# A helical minibinder against a DUF2622 domain-containing protein

The target is a DUF2622 domain-containing protein from Pseudomonadota, and the sequence used here may be just one domain of it. The site spans a helix, the loops and strands that follow it, and the end of the chain. The binder is an 85-residue minibinder with three helices.

Target sequence: MANFTVRVELHNASSNDYENLHERMEAADFSRTITTTSGEVYHLPNAEYSYSGNKTIEYVRDLARDTAKRVKPNPAILVTKSDGTRRWSGLDED

Starting binder: SAAQQEALRKRSRAIIAKIRKSGSVDKKDYEKARRYFYATRKALRDAGPGSPNAPEMKRLIAALGEFVFRYKAMEAKRQGLQANQ

Predicted complex (target, then binder):
């Protein structure tokens, strides 16, 4: 089981486009929150997502790209595979 | 993890109870319900149909889905997006 952090930037997008993106990404198993092993939930920064699954980084990149393309053409996608640990500051608890 | 899945179920039960008590779904509650809806669907897929928590997850998915659809229908009416054209 691997964890991925995904950043998406839409070009020439309205706030409504980002709302559409968030719902479509959630439907594709990209979460706008991070959940600790003890069950605490924190909100990721805007247009960042977490994906958990036994998948390659290329699979996750392609899924994120294909999902975001349904909202706006040519989305910018960056995927980083976690080596098991992520650290944060300043995130709102759910 | 088991703790993460239990927390999801607890949060799902809480938001359902809140919405039922208030009788309405505002945008913040909609966004929580939508998030928990998709997360619980994934949890059910991962756990499989034989999981002891599967019956509750199915009930949570149904209730959360109802609130998500209710909010979207209400929003469409407010914006005048009904299919008149």
């Amino acid at each position: 089981m691997a964890n991925f952090t995904v950043r998406v930037e839409l070009h020439n997008a309205s706030s409504n486009d980002y709302e559409n993106l968030h719902e479509r990404m959630e439907a594709a198993d990209f979460s706008r929150t991070i959940t600790t092993t003890s069950g605490e939930v924190y909100h990721l920064p805007n247009a960042e997502y977490s994906y958990s699954g036994n998948k390659t980084i290329e699979y996750v990149r392609d899924l994120a790209r294909d999902t975001a393309k349904r909202v706006k053409p040519n989305p910018a996608i960056l995927v980083t595979k976690s080596d098991g640990t992520r650290r944060w500051s300043g995130l709102d608890e759910d | 993890s088991a703790a993460q899945q239990e927390a999801l179920r607890k949060r799902s039960r809480a938001i359902i109870a809140k919405i039922r008590k208030s009788g309405s779904v505002d945008k913040k509650d909609y966004e929580k319900a939508r998030r928990y809806f998709y997360a619980t669907r994934k949890a059910l897929r991962d756990a499989g149909p034989g999981s002891p928590n599967a019956p509750e997850m199915k009930r949570l998915i149904a209730a959360l889905g109802e609130f998500v659809f209710r909010y979207k229908a209400m929003e469409a009416k407010r914006q005048g997006l009904q299919a008149n054209q």

All structures and binding effects here are computed rather than measured, and they may be mistaken. Each candidate is made from the best design so far, called the parent, and is compared with it.

At the outset, the binder's first helix lies along the target's Thr35 to Val41. Its second helix faces the target's Glu19, Glu23, Glu26, Ala27 and Asp29 and also reaches Thr33 and the terminal Asp94. Its third helix contributes Lys72.

## The second helix and the target's carboxylates

The first candidate combines E31R and A39K, both in the binder's second helix. Neither Glu31 nor Ala39 keeps up a contact with the target. When binding is assessed, the variant is predicted to bind more strongly than the parent. The binder's Arg31 forms a salt bridge with the target's Glu19, which the binder's Lys27 gives up, and Lys39 hydrogen-bonds to the target's Ser31. Greater reach and a more positive charge plausibly suit this acidic surface, though the gain cannot be assigned to either substitution alone. Both are carried forward.

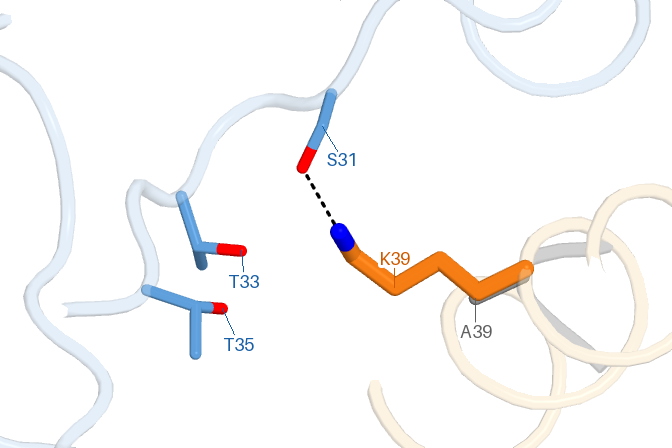
The A39K substitution beside the target's Ser31, Thr33 and Thr35, with the old side chain in gray, the new one in orange and target residues in blue. Throughout, dashed lines are the polar contacts of just the one model drawn; only those that persist from model to model count as bonds in the text.

The next candidate pairs R34E with K72M. The binder's Arg34 lies against the target's Glu23 and forms salt bridges with Glu19, Glu23 and Glu26, while Lys72 rests on Glu23 and pairs with its charge. The binder bearing these substitutions is predicted to stick far worse than the parent. No reliable bound arrangement emerges, so new contacts cannot be described. Probably the target's glutamate cluster needs positive partners, and here it loses them while being offered another carboxylate. The parent is kept.

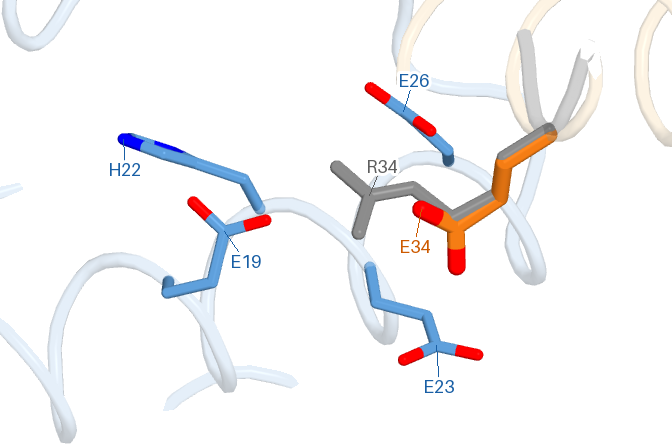
R34E, laid onto the parent's pose, with the target's Glu19, His22, Glu23 and Glu26.

K32D and R35E alter a neighboring patch. The binder's Lys32 only grazes the target's Asp94, whereas Arg35 forms a salt bridge with it and leans on Thr33. All told, the variant is expected to bind much more weakly, and it is set aside. Its placement on the target is uncertain. A likely cause is repulsion between the new acidic side chains and the target's Asp94 and Glu26, although the effects of the two substitutions cannot be separated.

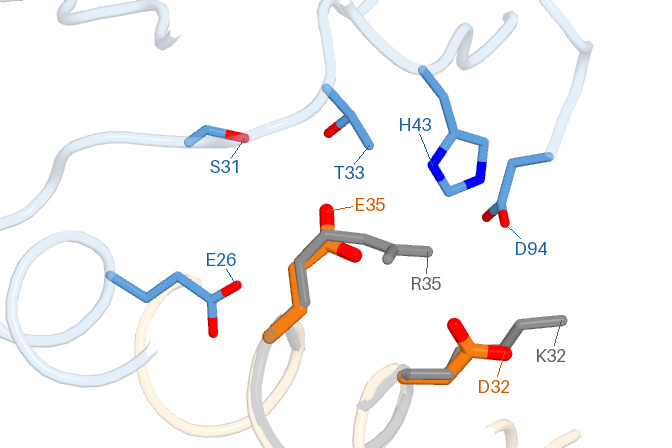
R35E and K32D, laid onto the parent's pose, with the target's Glu26, Ser31, Thr33, His43 and Asp94.

## The binder's tail and the surface around target Thr33

A83P falls in the binder's tail, where Ala83 has no lasting contact with the target. This substitution is expected to leave the complex essentially unchanged. Pro83 also stays clear of the target, and the backbone restriction that proline imposes presumably matters little beyond the last helix. The parent keeps its alanine.

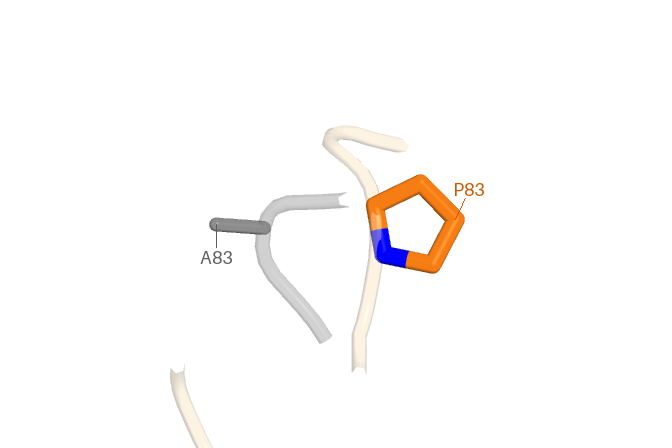
The A83P substitution, with no target residue near enough to be drawn.

R35F, made alone, replaces the binder arginine that lies on the target's Thr33 and pairs with Asp94. In the computed assessment, the variant binds far less strongly than the parent. Phe35 settles against the target's Ser31 and Thr33, the salt bridge is gone, and the binder's Gln4 loses touch with the target's Thr37. A rigid, bulky ring may fit this polar surface poorly, where a flexible arginine can bend to suit it. The substitution is dropped.

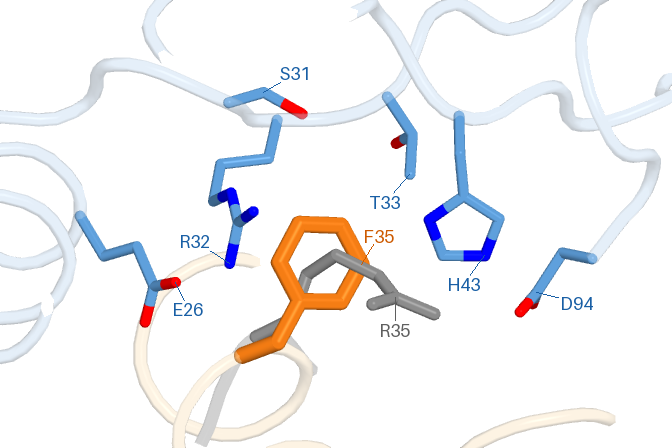
R35F among the target's Glu26, Ser31, Arg32, Thr33, His43 and Asp94.

Another candidate joins R11L, in the first helix, with Y30Q, in the second. The binder's Arg11 rests on the target's Val41 and forms a salt bridge with Asp94, and Tyr30 hydrogen-bonds to the target's Glu23. This binder is predicted to stick worse than the parent and is not retained. Leu11 merely brushes Val41, and Gln30 makes no persistent contact. Both side chains seem too short for their predecessors' roles, and leucine has no charge to offer, but either loss could account for the result.

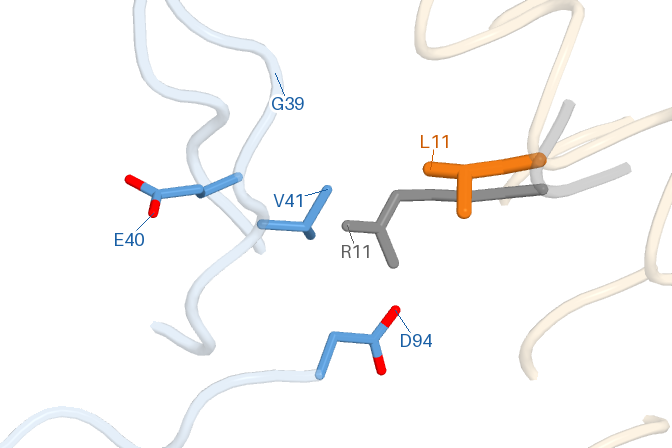
R11L near the target's Gly39, Glu40, Val41 and Asp94.

S24V and R35S come next. The binder's Ser24 sits in a loop without engaging the target, and Arg35 still contacts the target's Thr33 and Asp94. Overall, the variant is predicted to bind more strongly. Val24 remains uninvolved, and Ser35 just reaches the target's Glu26. The binder's Lys39 gains a hydrogen bond to the target's Thr33, while the binder's Arg34 comes close to the target's similarly charged Arg32.

The salt bridge from position 35 thus appears dispensable. A small, neutral serine may leave room for Lys39 while avoiding the bulk of phenylalanine and the charge of glutamate. A contribution from Val24 cannot be excluded, and both substitutions enter the parent.

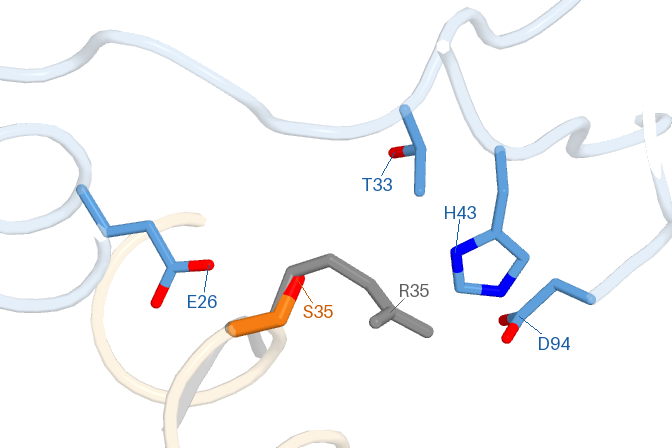
R35S with the target's Glu26, Thr33, His43 and Asp94.

## Along the target's helix

Y30R and R45Q act at opposite ends of the binder's second helix. Tyr30 hydrogen-bonds to the target's Glu23, and Arg45 forms a salt bridge with the target's Asp29. The pair is expected to weaken the complex greatly, and the parent stands. The variant has no dependable binding geometry. Glutamine cannot replace the ionic link to Asp29, and an arginine at 30 might crowd the binder's Arg31 and Arg34. Whichever matters more, moving a positive charge elsewhere along the helix does not appear to compensate.

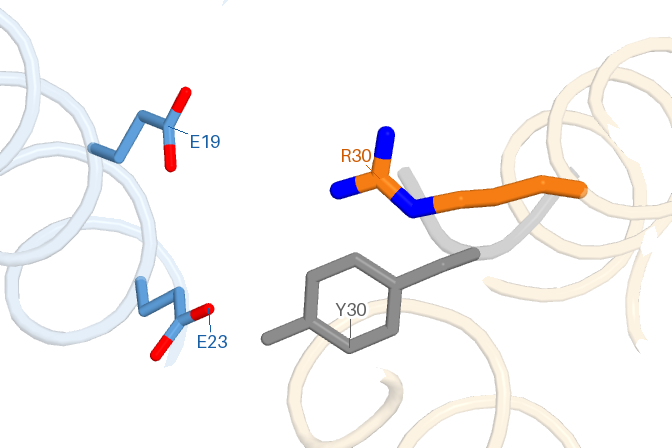
Y30R beside the target's Glu19 and Glu23.

Y30F removes only the hydroxyl through which the binder's Tyr30 bonds to the target's Glu23. On assessment, predicted binding is weaker than the parent's. Phe30 makes only glancing contact with the target's Glu19 and cannot donate a hydrogen bond. This suggests that the ring alone is insufficient and, given the glutamine and arginine candidates, that a hydroxyl held at tyrosine's reach is what suits the position. Tyr30 stays.

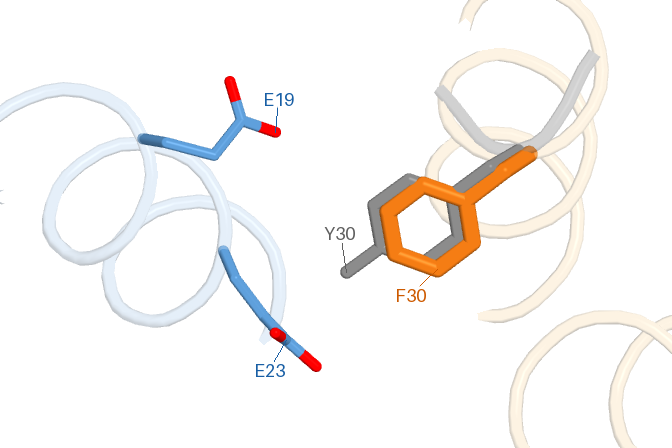
Y30F beside the target's Glu19 and Glu23.

The following candidate carries K27T and Y38K. The binder's Lys27 no longer has a regular partner on the target, while Tyr38 lies against the target's Glu26 and Ala27. The binder bearing both is predicted to stick far worse, and neither is kept. No trustworthy model of its complex is obtained. Position 38 is the likelier culprit, since a slender lysine cannot cover the helix surface as a broad ring does, even if its charge matches the nearby glutamates.

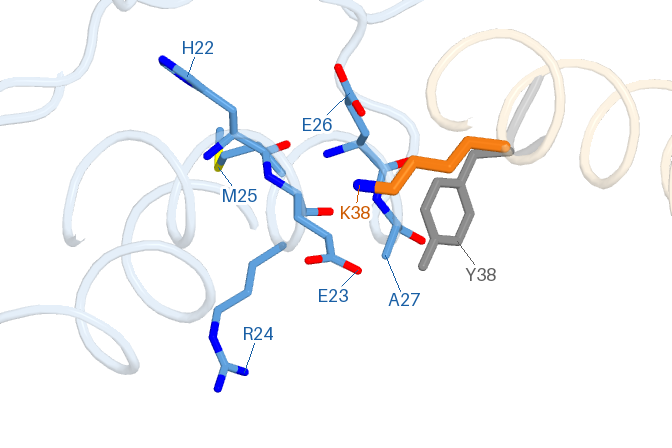
Y38K, laid onto the parent's pose, along the target's His22 to Ala27.

## The target's Ser38 loop and the binder's periphery

A3V lies near the start of the binder's first helix, where Ala3 lightly touches the target's Thr37 and Gly39. All told, the variant is predicted to bind more strongly. Val3 rests against the target's Ser38. The extra methyl groups probably improve the fit against this loop, and because the substitution is made alone, the gain belongs to it. It is carried forward.

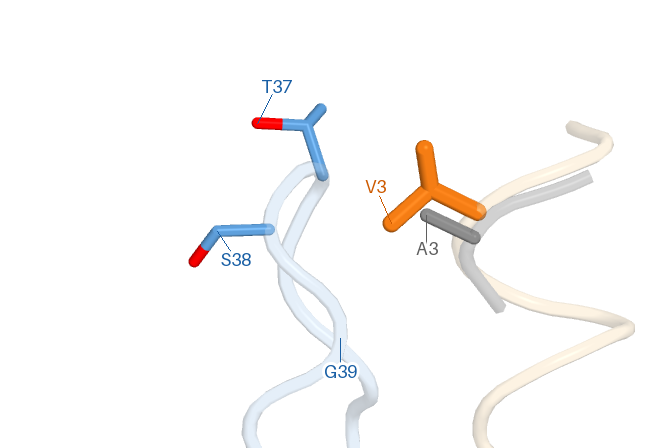
A3V next to the target's Thr37, Ser38 and Gly39.

P49L changes a binder loop and K77L changes the third helix. Neither original residue has a sustained contact with the target. Together they are expected to weaken the complex greatly. The leucines do not engage the target either, but the binder shifts. Its Arg41 gains a hydrogen bond to the backbone of the target's Ala27 and a salt bridge with Asp29, and its Lys42 meets the target's Ser52. Meanwhile, the binder's Val3 leaves the target's Ser38, and Gln4 loses its packing and backbone hydrogen bond at the target's Thr35.

Contacts at the substituted positions do not explain this. Losing the proline might alter the loop and so the placement of the helices. The parent is unchanged.

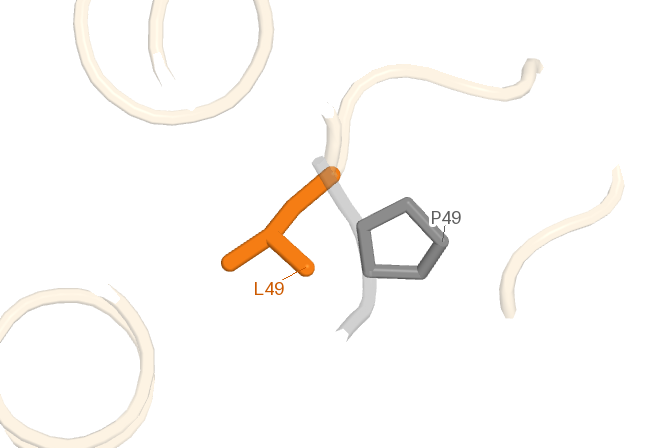
The P49L substitution, with no target residue near enough to be drawn.

K58I replaces a lysine in the binder's third helix that does not engage the target. The variant is computed to bind about as strongly as the parent. Ile58 is equally uninvolved, which probably explains why losing this charge matters little. The substitution is not adopted.

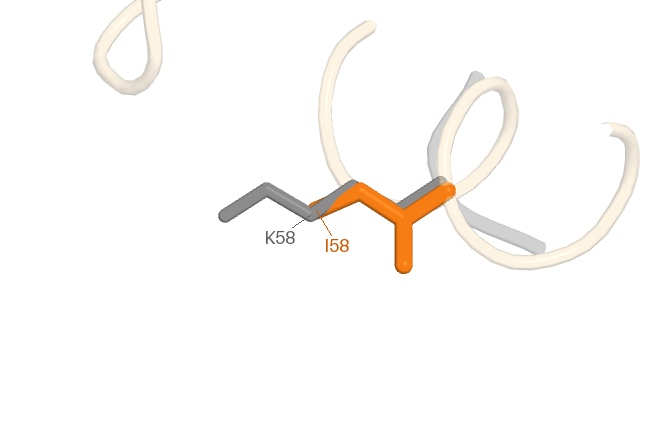
The K58I substitution, with no target residue near enough to be drawn.

## Across the binding face, from target Asp29 to Glu19

S35F and K42N both lie in the binder's second helix. Ser35 skims the target's Glu26, while Lys42 lies against the target's Asp29 and hydrogen-bonds to the backbone of Ser52. This binder is predicted to stick far worse than the parent and is set aside. Phe35 contacts the target's Glu26 and Ser31, and Asn42 touches and hydrogen-bonds to Asp29 but no longer reaches Ser52. The binder's Arg11 and Arg41 gain hydrogen bonds to the target backbone at Asp94 and Ala27, respectively, but Lys39 loses its bond to the target's Thr33.

New contacts evidently do not guarantee a better prediction. Phenylalanine at 35 again seems to intrude, and the shorter, uncharged residue at 42 may add to the cost.

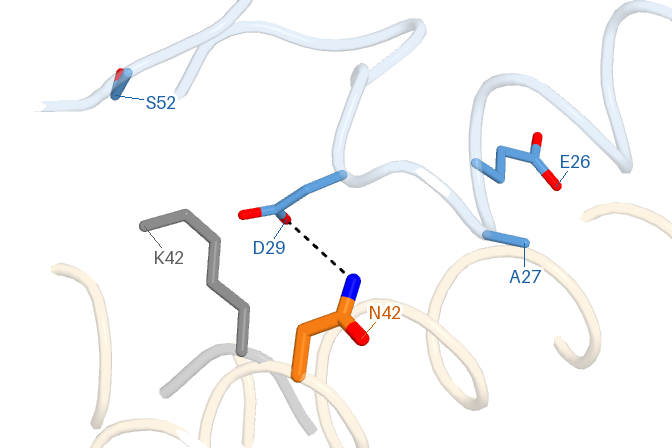
K42N with the target's Glu26, Ala27, Asp29 and Ser52.

Y38K is also tried with A7L. The binder's Ala7 sits against the target's Gly39, and Tyr38 covers the target's Glu26 and Ala27. Taken together, the substitutions are predicted to make binding much weaker, and the parent is retained. No convincing bound arrangement is found. Leucine may be too large for the close approach to Gly39. However, Y38K has now accompanied a large loss with two different partners, which points toward the missing ring without isolating it.

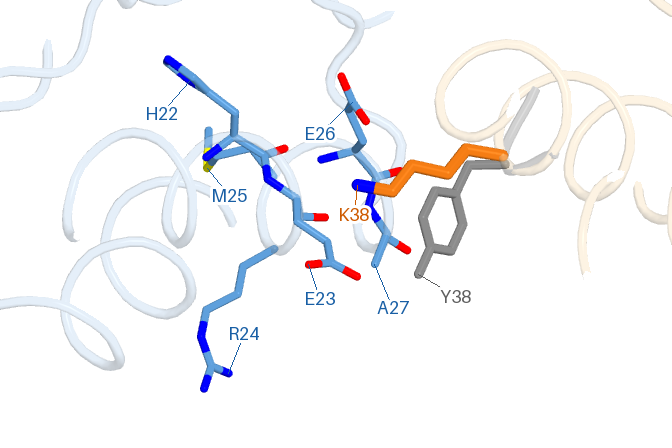
Y38K, laid onto the parent's pose, beside the target's His22, Glu23, Arg24, Met25, Glu26 and Ala27.

S1Q is combined with Y30E. The binder's Ser1 makes no regular contact, and in this parent Tyr30 only grazes the target's Glu19 and Glu23. The pair is expected to weaken the complex. Gln1 remains uninvolved, while Glu30 places a negative charge near the target's Glu23. The binder's Arg34 loses its salt bridge with the target's Glu19, although Arg41 gains a hydrogen bond to the backbone of the target's Ala27. Repulsion at position 30 is the likeliest explanation, and neither substitution is kept.

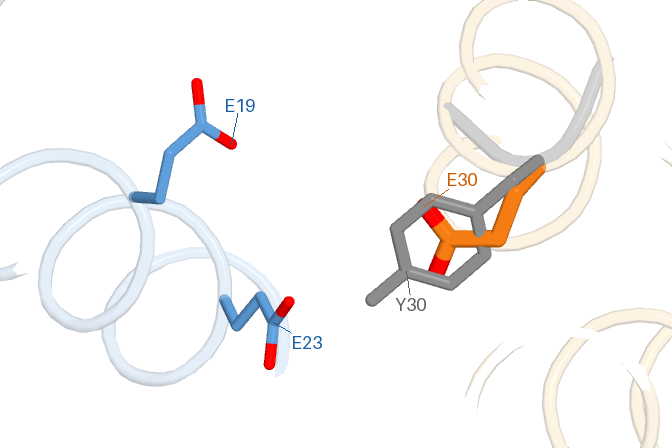
Y30E beside the target's Glu19 and Glu23.

## The interface as a whole

The best design is the parent established by A3V, which also carries S24V, E31R, R35S and A39K. It is predicted to bind far better than the starting design, and its interface is modelled with confidence.

Final binder: SAVQQEALRKRSRAIIAKIRKSGVVDKKDYRKARSYFYKTRKALRDAGPGSPNAPEMKRLIAALGEFVFRYKAMEAKRQGLQANQ

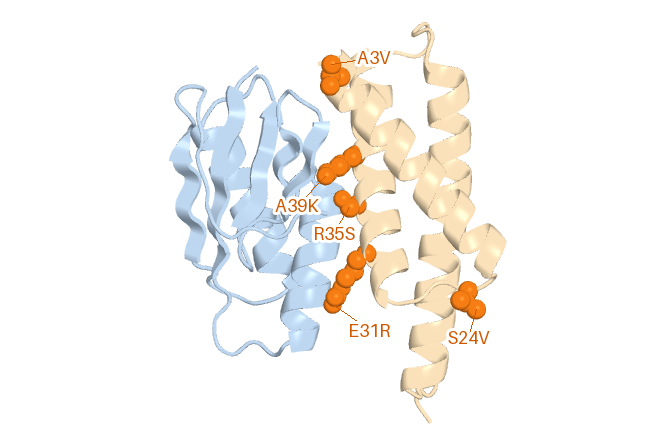
The whole final complex, with the target in pale blue, the binder in pale orange and the side chains that differ from the start as orange spheres.

The predictions favor long, positive side chains placed against the target's carboxylates. The binder's Arg31 meets Glu19, Arg34 spans Glu19 and Glu26, Lys72 pairs with Glu23, Arg45 with Asp29, and Arg11 with Asp94. Hydrogen bonds complete the polar network, running from the binder's Lys39 to Ser31 and Thr33, from Tyr36 to Asp94, from Lys42 to the Ser52 backbone, and from Gln4 to the backbone of Thr35 and Thr36.

Shape appears to matter as well. The favored binder has valine at 3 against the target's Ser38, a small residue at 7 over Gly39, and an aromatic ring at 38 over Glu26 and Ala27. It has a small, neutral residue at 35 and keeps tyrosine at 30, even though that tyrosine's contact is light in the final model.

The predictions disfavor acidic residues at binder positions 30, 32, 34 and 35, phenylalanine at 30 or 35, and lysine at 38, though much of this evidence comes from paired substitutions. They also advise care away from the interface, where the changes at 58 and 83 are tolerated but leucines at 49 and 77 together are not.